Student: The target is acyl carrier protein, which carries growing chains during fatty acid synthesis. Its site is a largely helical, acidic surface with a hydrophobic patch.

The target sequence: MLEQIKKMVADNLGVEESKITENASFKDDLGADSLDLFELTMALEDEYGIEIPSEDLEKIVTVGDVVEYVNAHKE

The starting antibody Fv: VH: EVQLVESGGGLVQPKGSLKLSCAASGFTFSDYLMNWVRQAPGKGLEWVARISIAKFNSATYYADSVKDRFTISRDDSQSMLYLQMNNLKTEDTAMYYCVRRPVIELGYVVVSYFDYWGQGTLVTVSA VL: DIQMTQSTSSLSASLGDRVTISCRASQDISNYLNWYQQKPDGTVKVLIYYASNLQSGVPSRFSGSGSGTDYSLTISNLEQEDIATYFCQQTYRRPATFGGGTKLEIK

Structure prediction before any mutation:
């Protein structure tokens, strides 16, 4: 799961997958803006069949947060 | 001044096709998510489709009611948004609006809304 | 999908009145609620976003309030130009859905 999420992040943010770590912050380390995060959540919803309400975007700060979120909400 | 001008509406028979256009001006079109929203006569508003910017491969999203029949697309060099509508049904009869959707921060929350709307183009699907 | 209900479909009021239009969501939407005005000629503009934030250029007689599942748009000191249909919209979960609209007329 982590490697799949790293690939999605790399593809959506246009960064090299090798630069993405579990503790990497989307905004501070990977240069994501609000539109990037909005779009990433749409891609995650489609890939994992989950719903991410708008309020939960604030809980998704690092790549590791995404892994935890998906694991907690997948089934 | 932000402007969105729809065209291409008209009368079409069921199972027919129609392509809508939206000409955008007054802003950097390529930076914005773009949407189609429709309103059946005497009814409320229904979101139809959304297209992302080129950074996200112009990813597309559709309402279930139009999925596999409608195709949203954009031409950033001409600042144009399109909606290809195939296999049209009478329930697709509506005014179709071209809509801009910014994503902004408000304090620590991320919000989005439909800030600019075109005046609409009418599509009538009738036998 | 989240259902948005505007229980009043049509409302008549006098110039200068204070008018309140209600909107209810089928679940908590945590203030992810917008209000739109559709004039009789069909033109649409946003009035309020995130429950209570006034869009730039919208008169201050418009205000939004509410939380959870229950939201309201208030127009103080009703003017002739406020003849329109008003729609709420949630953006908490996709797809973004609209209420059925409340048509406001002047007596």

Tutor: Residues are numbered sequentially along each chain. All structures and binding outcomes here are computed, not measured.

Student: What about heavy-chain L33P/S52D with light-chain Y92F? L33 touches target L35 and F38, S52 hydrogen-bonds to target E39, and Y92 contacts target P53 and S54.

Tutor: The variant ranks far worse, with no reliable pose. Proline may distort the loop, or aspartate repel target E39, but the swaps cannot be separated.

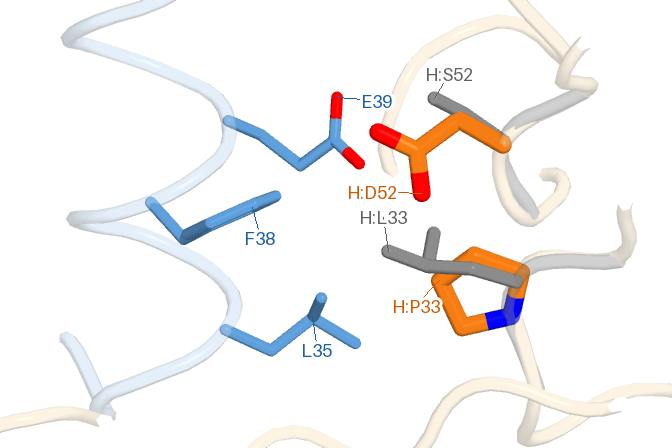
Heavy-chain L33P/S52D overlaid on the earlier pose near target L35, F38 and E39, with old side chains gray, new ones orange and target residues blue. The close-ups each come from a single predicted structure, whose polar contacts are dashed; the text counts only contacts that most of the models share.

Student: And light-chain Y92D? The tyrosine rests on target P53, and its backbone hydrogen-bonds to target S54.

Tutor: Predicted affinity is far lower, and the placement is uncertain. A negative charge probably clashes with nearby target E55.

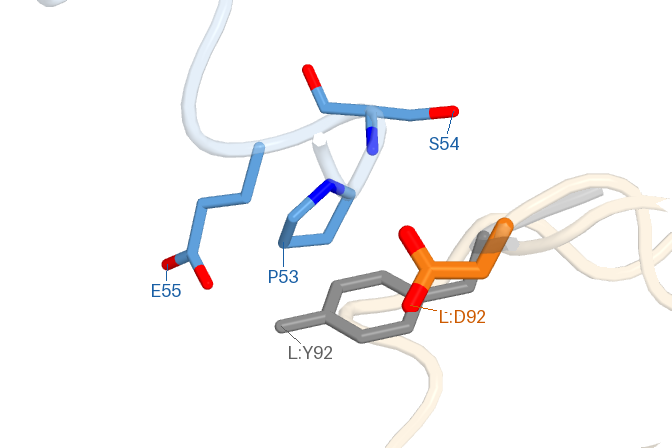
Light-chain Y92D overlaid on the earlier pose near target P53, S54 and E55.

Student: Heavy-chain L33V/S52Y/V110A? L33 and S52 meet target L35, F38 and E39, while V110 touches target S34 and L57.

Tutor: This is predicted to be very damaging. No dependable pose emerges; perhaps the smaller residues leave gaps while tyrosine crowds its neighbours.

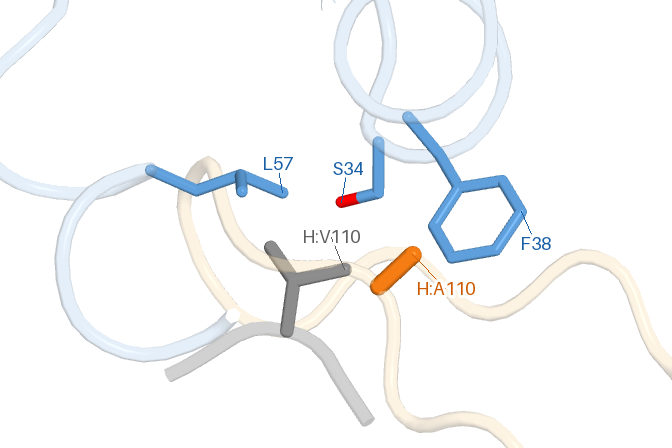
Heavy-chain V110A overlaid on the earlier pose near target S34, F38 and L57.

Student: Heavy-chain G107D/V109T? G107 has no lasting contact, and V109 only grazes target E58.

Tutor: It ranks better and becomes the best design so far. Neither new residue holds the target steadily, but heavy-chain V110 now reaches target F38, suggesting an indirect effect on loop shape.

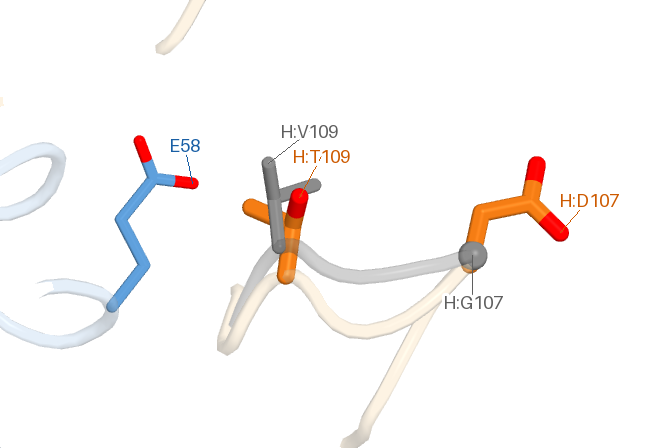
Heavy-chain G107D/V109T near target E58.

Student: From there, light-chain S30H? The serine lies against target E55 and hydrogen-bonds to it.

Tutor: A weaker binder is expected. Histidine keeps both interactions, so the contacts don't explain the drop.

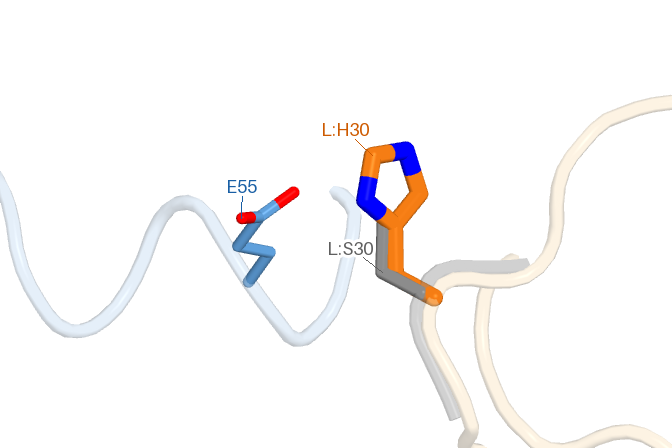
Light-chain S30H beside target E55.

Student: Heavy-chain V103I with light-chain Y92E? V103 touches target S34, L35 and F38; Y92 meets target P53, S54 and E55.

Tutor: The pair is far inferior by the score and lacks a trustworthy pose. As with aspartate, repulsion between the new acid and target E55 is plausible.

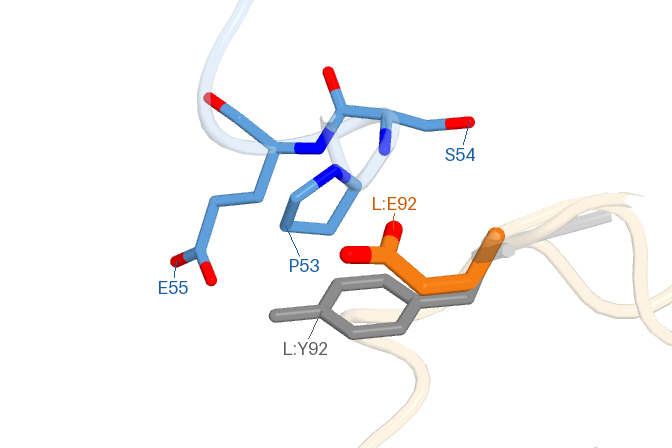
Light-chain Y92E overlaid on the earlier pose near target P53, S54 and E55.

Student: What about light-chain Y92V, at that same stretch of target?

Tutor: Predicted affinity is higher, so the swap stays. Valine keeps the backbone-to-backbone bond with target S54 but loses tyrosine's other contacts. Heavy-chain I53 gains target L35, and heavy-chain E105 gains a backbone hydrogen bond to target S34. A compact, uncharged residue may let the antibody settle better.

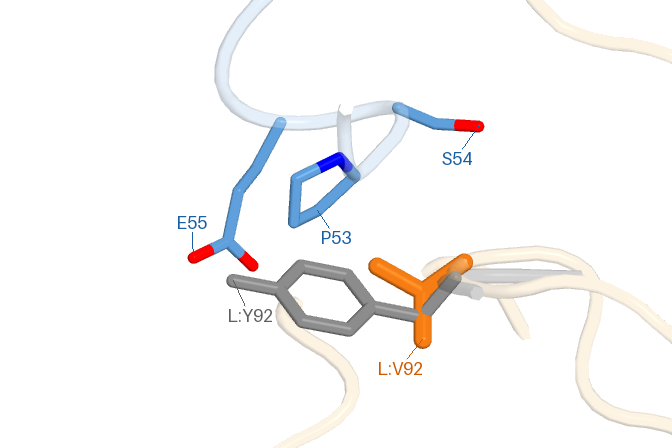
Light-chain Y92V beside target P53, S54 and E55.

Student: Heavy-chain L33V/S52N with light-chain A96W? L33 covers target L35 and F38, S52 bonds to target E39, and A96 has no stable contact.

Tutor: It ranks far worse. W96 reaches target F38 and N52 keeps the hydrogen bond, but V33 loses leucine's packing. Target E39's salt bridge moves from heavy-chain R50 to R101. Lost packing or tryptophan's bulk could be responsible.

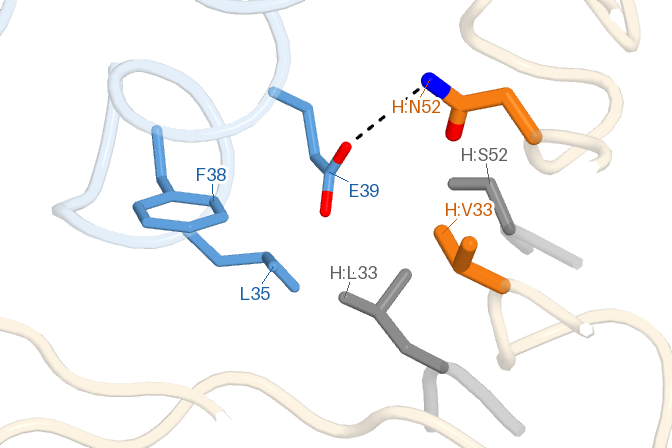
Heavy-chain L33V/S52N near target L35, F38 and E39.

Student: Heavy-chain R50Y/K55L with light-chain R93V? The old residues form salt bridges with target E39, D36 and E51, respectively.

Tutor: A much weaker binder is expected, with no convincing pose. Removing these positive charges probably costs attraction to the acidic surface.

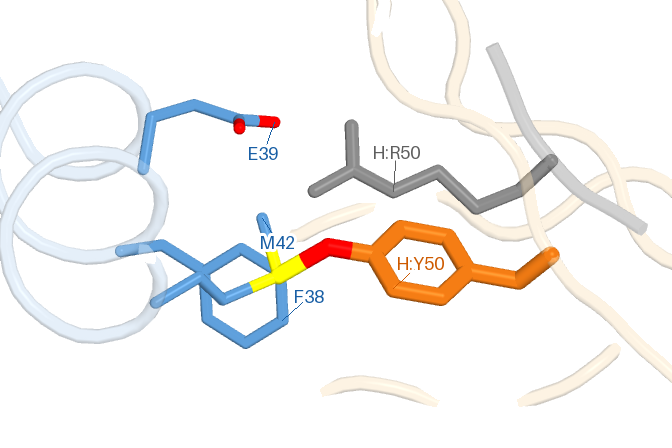
Heavy-chain R50Y with target F38, E39 and M42.

Student: Heavy-chain S112T? The serine just brushes target F38.

Tutor: It ranks about the same and isn't kept. Threonine's extra methyl group apparently improves contact with that ring, without a clear benefit.

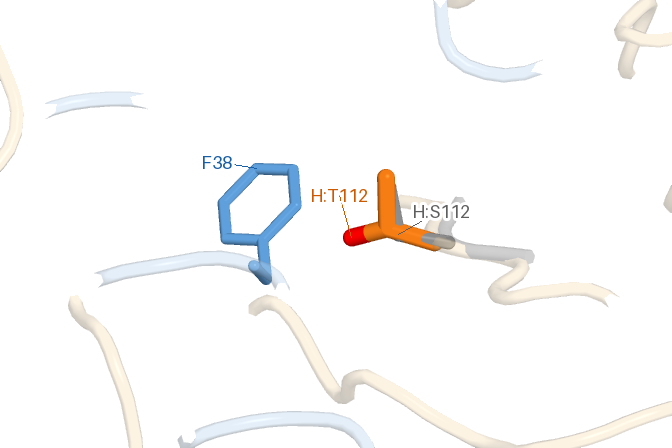
Heavy-chain S112T beside target F38.

Student: Heavy-chain I53S/V110W? I53 touches target L35, and V110 sits against target S34, F38 and L57.

Tutor: Predicted affinity is much lower. S53 hydrogen-bonds to target E39, and W110 trades target F38 for L37. Heavy-chain positions 53 and 56 both lose target L35, so poorer coverage of the hydrophobic patch may outweigh the new bonds.

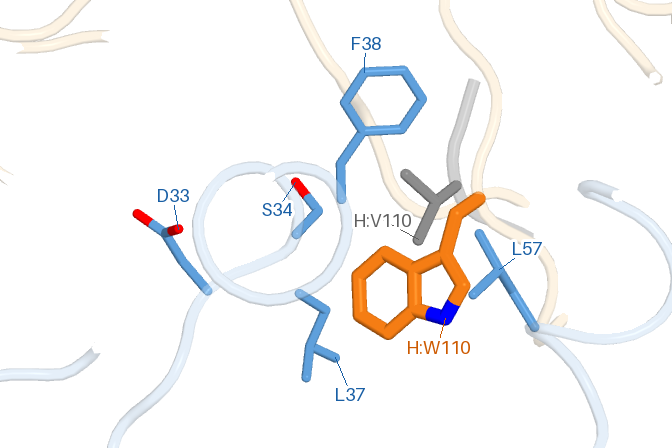
Heavy-chain V110W among target S34, L37, F38 and L57.

Student: Heavy-chain R101F/P102A/S112T? R101 and S112 skim target F38, while P102 makes no persistent contact.

Tutor: This variant is superior by the score, and all three swaps carry forward. Heavy-chain F101, T112 and R50 now press against target F38, although R50 loses its salt bridge to target E39. Heavy-chain V103 adds a backbone hydrogen bond to target S34. Enclosing the target's aromatic ring probably helps. S112T alone changes little, but the other swaps' shares are unknown.

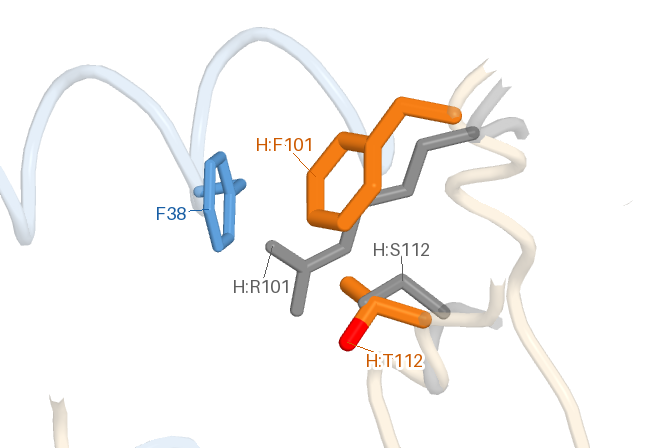
Heavy-chain R101F/S112T around target F38.

Student: Light-chain R94S? The arginine lies against target M42, forms a salt bridge with target E45 and hydrogen-bonds to target I52's backbone.

Tutor: The swap is predicted to be damaging. Serine scarcely reaches target M42, E45 and E51, and presumably lacks the length and charge needed here.

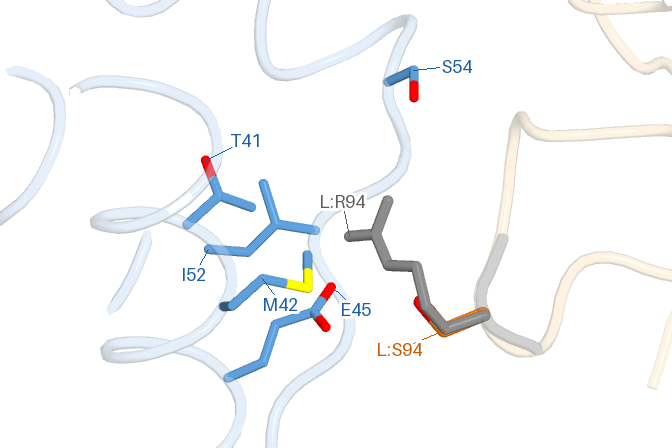
Light-chain R94S near target M42, E45 and I52.

Student: Heavy-chain Y108Q with light-chain R94T? Y108 grazes target E58, and R94 holds target M42, E45 and I52.

Tutor: It ranks worse. Q108 only skims target K27 and E58, and T94 target E45 and E51. Losing arginine is the likelier cause.

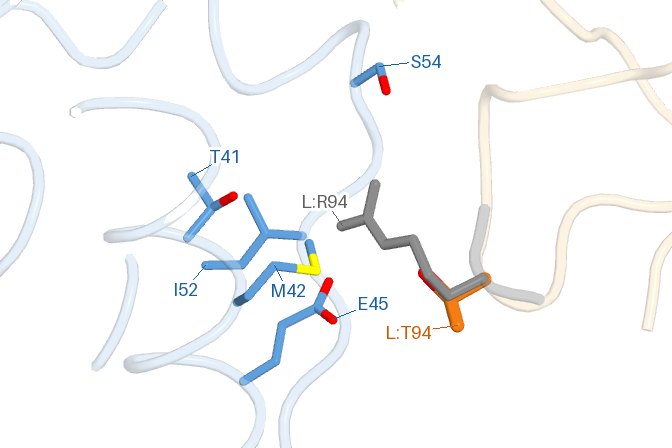
Light-chain R94T near target M42, E45 and I52.

Student: Heavy-chain V103I with light-chain T91S? V103 contacts target S34, L35 and F38, and T91's backbone bonds to target S54.

Tutor: The pair is predicted to be tolerated, with no gain, and isn't adopted. Those contacts persist, probably because the swaps are conservative and the hydrogen bonds use backbone atoms.

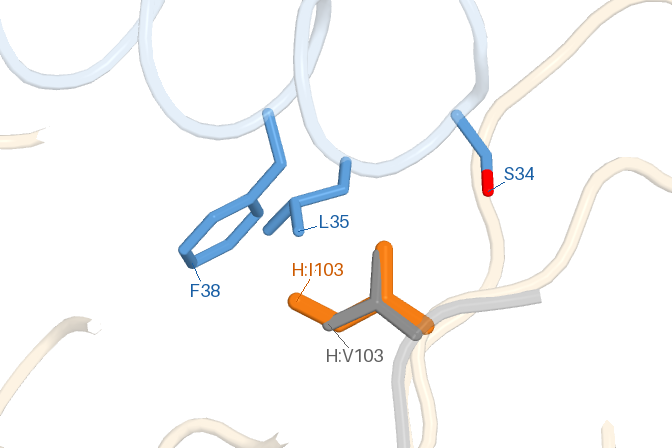
Heavy-chain V103I beside target S34, L35 and F38.

Student: Heavy-chain Y108F with light-chain V92G/R94S? Y108 brushes target E58, V92 meets target S54 and E55, and R94 engages target M42, E45 and I52.

Tutor: By the score, it is inferior. F108 stays peripheral, G92 keeps its backbone bond but loses target E55, and S94 makes only faint contacts. Arginine's absence again seems important.

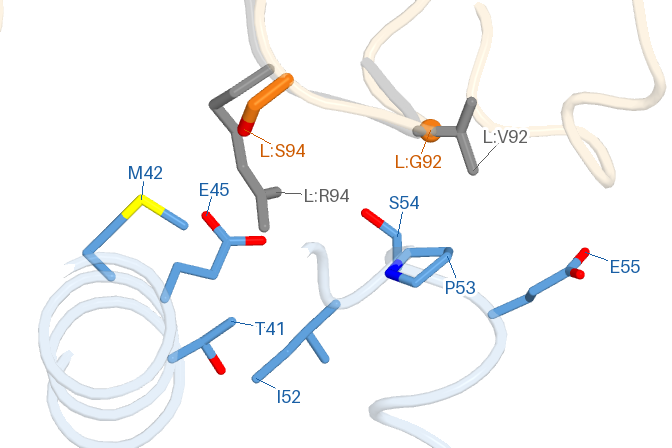
Light-chain V92G/R94S near target M42, E45, S54 and E55.

Student: And heavy-chain V103I alone, where valine touches target S34, L35 and F38?

Tutor: Predicted affinity is essentially unchanged, so valine stays. Isoleucine keeps the same contacts, and heavy-chain Y61 gains a hydrogen bond to target D46. Either branched side chain seems to fit.

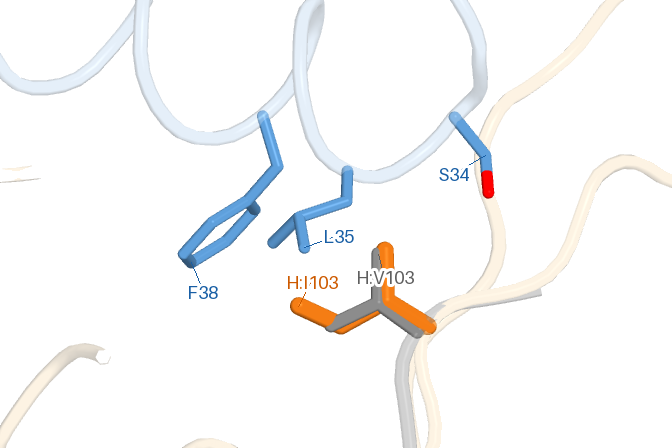
Heavy-chain V103I with target S34, L35 and F38.

Student: Which design is best overall?

Tutor: The one carrying heavy-chain R101F/P102A/G107D/V109T/S112T and light-chain Y92V. It ranks far better than the start, with a confidently modelled interface.

Its sequence: VH: EVQLVESGGGLVQPKGSLKLSCAASGFTFSDYLMNWVRQAPGKGLEWVARISIAKFNSATYYADSVKDRFTISRDDSQSMLYLQMNNLKTEDTAMYYCVRFAVIELDYTVVTYFDYWGQGTLVTVSA VL: DIQMTQSTSSLSASLGDRVTISCRASQDISNYLNWYQQKPDGTVKVLIYYASNLQSGVPSRFSGSGSGTDYSLTISNLEQEDIATYFCQQTVRRPATFGGGTKLEIK

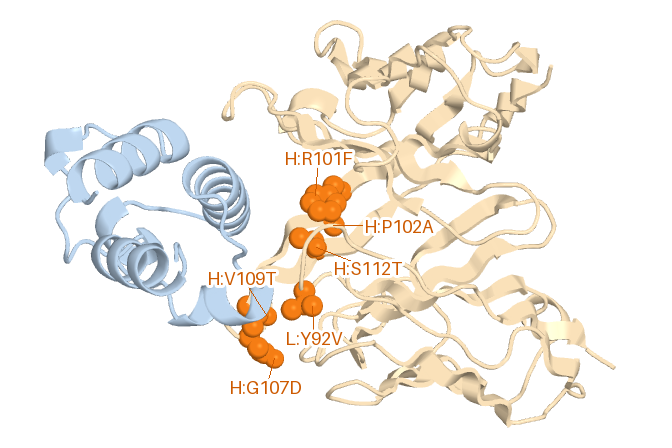
The final complex, with the target pale blue, the binder pale orange and changed side chains as orange spheres.

Student: What does this target want from a binder?

Tutor: The predictions favor nonpolar cover over target L35 and F38, supplied by heavy-chain L33, F56, F101 and valine or isoleucine at 103, with T112 alongside. Around that patch, they favor long, positive side chains. The clearest case is light-chain R94 at target E45; light-chain R93 at target E51 and heavy-chain K55 at target D36 probably contribute too. Light-chain positions 91 and 92 hold target S54 through their backbones, with compact, uncharged valine preferred at 92.

The predictions argue against acids at light-chain 92, short residues at light-chain 94 and histidine at light-chain 30. Replacing heavy-chain L33, S52 or V110 also looks risky, though that evidence comes only from combined swaps.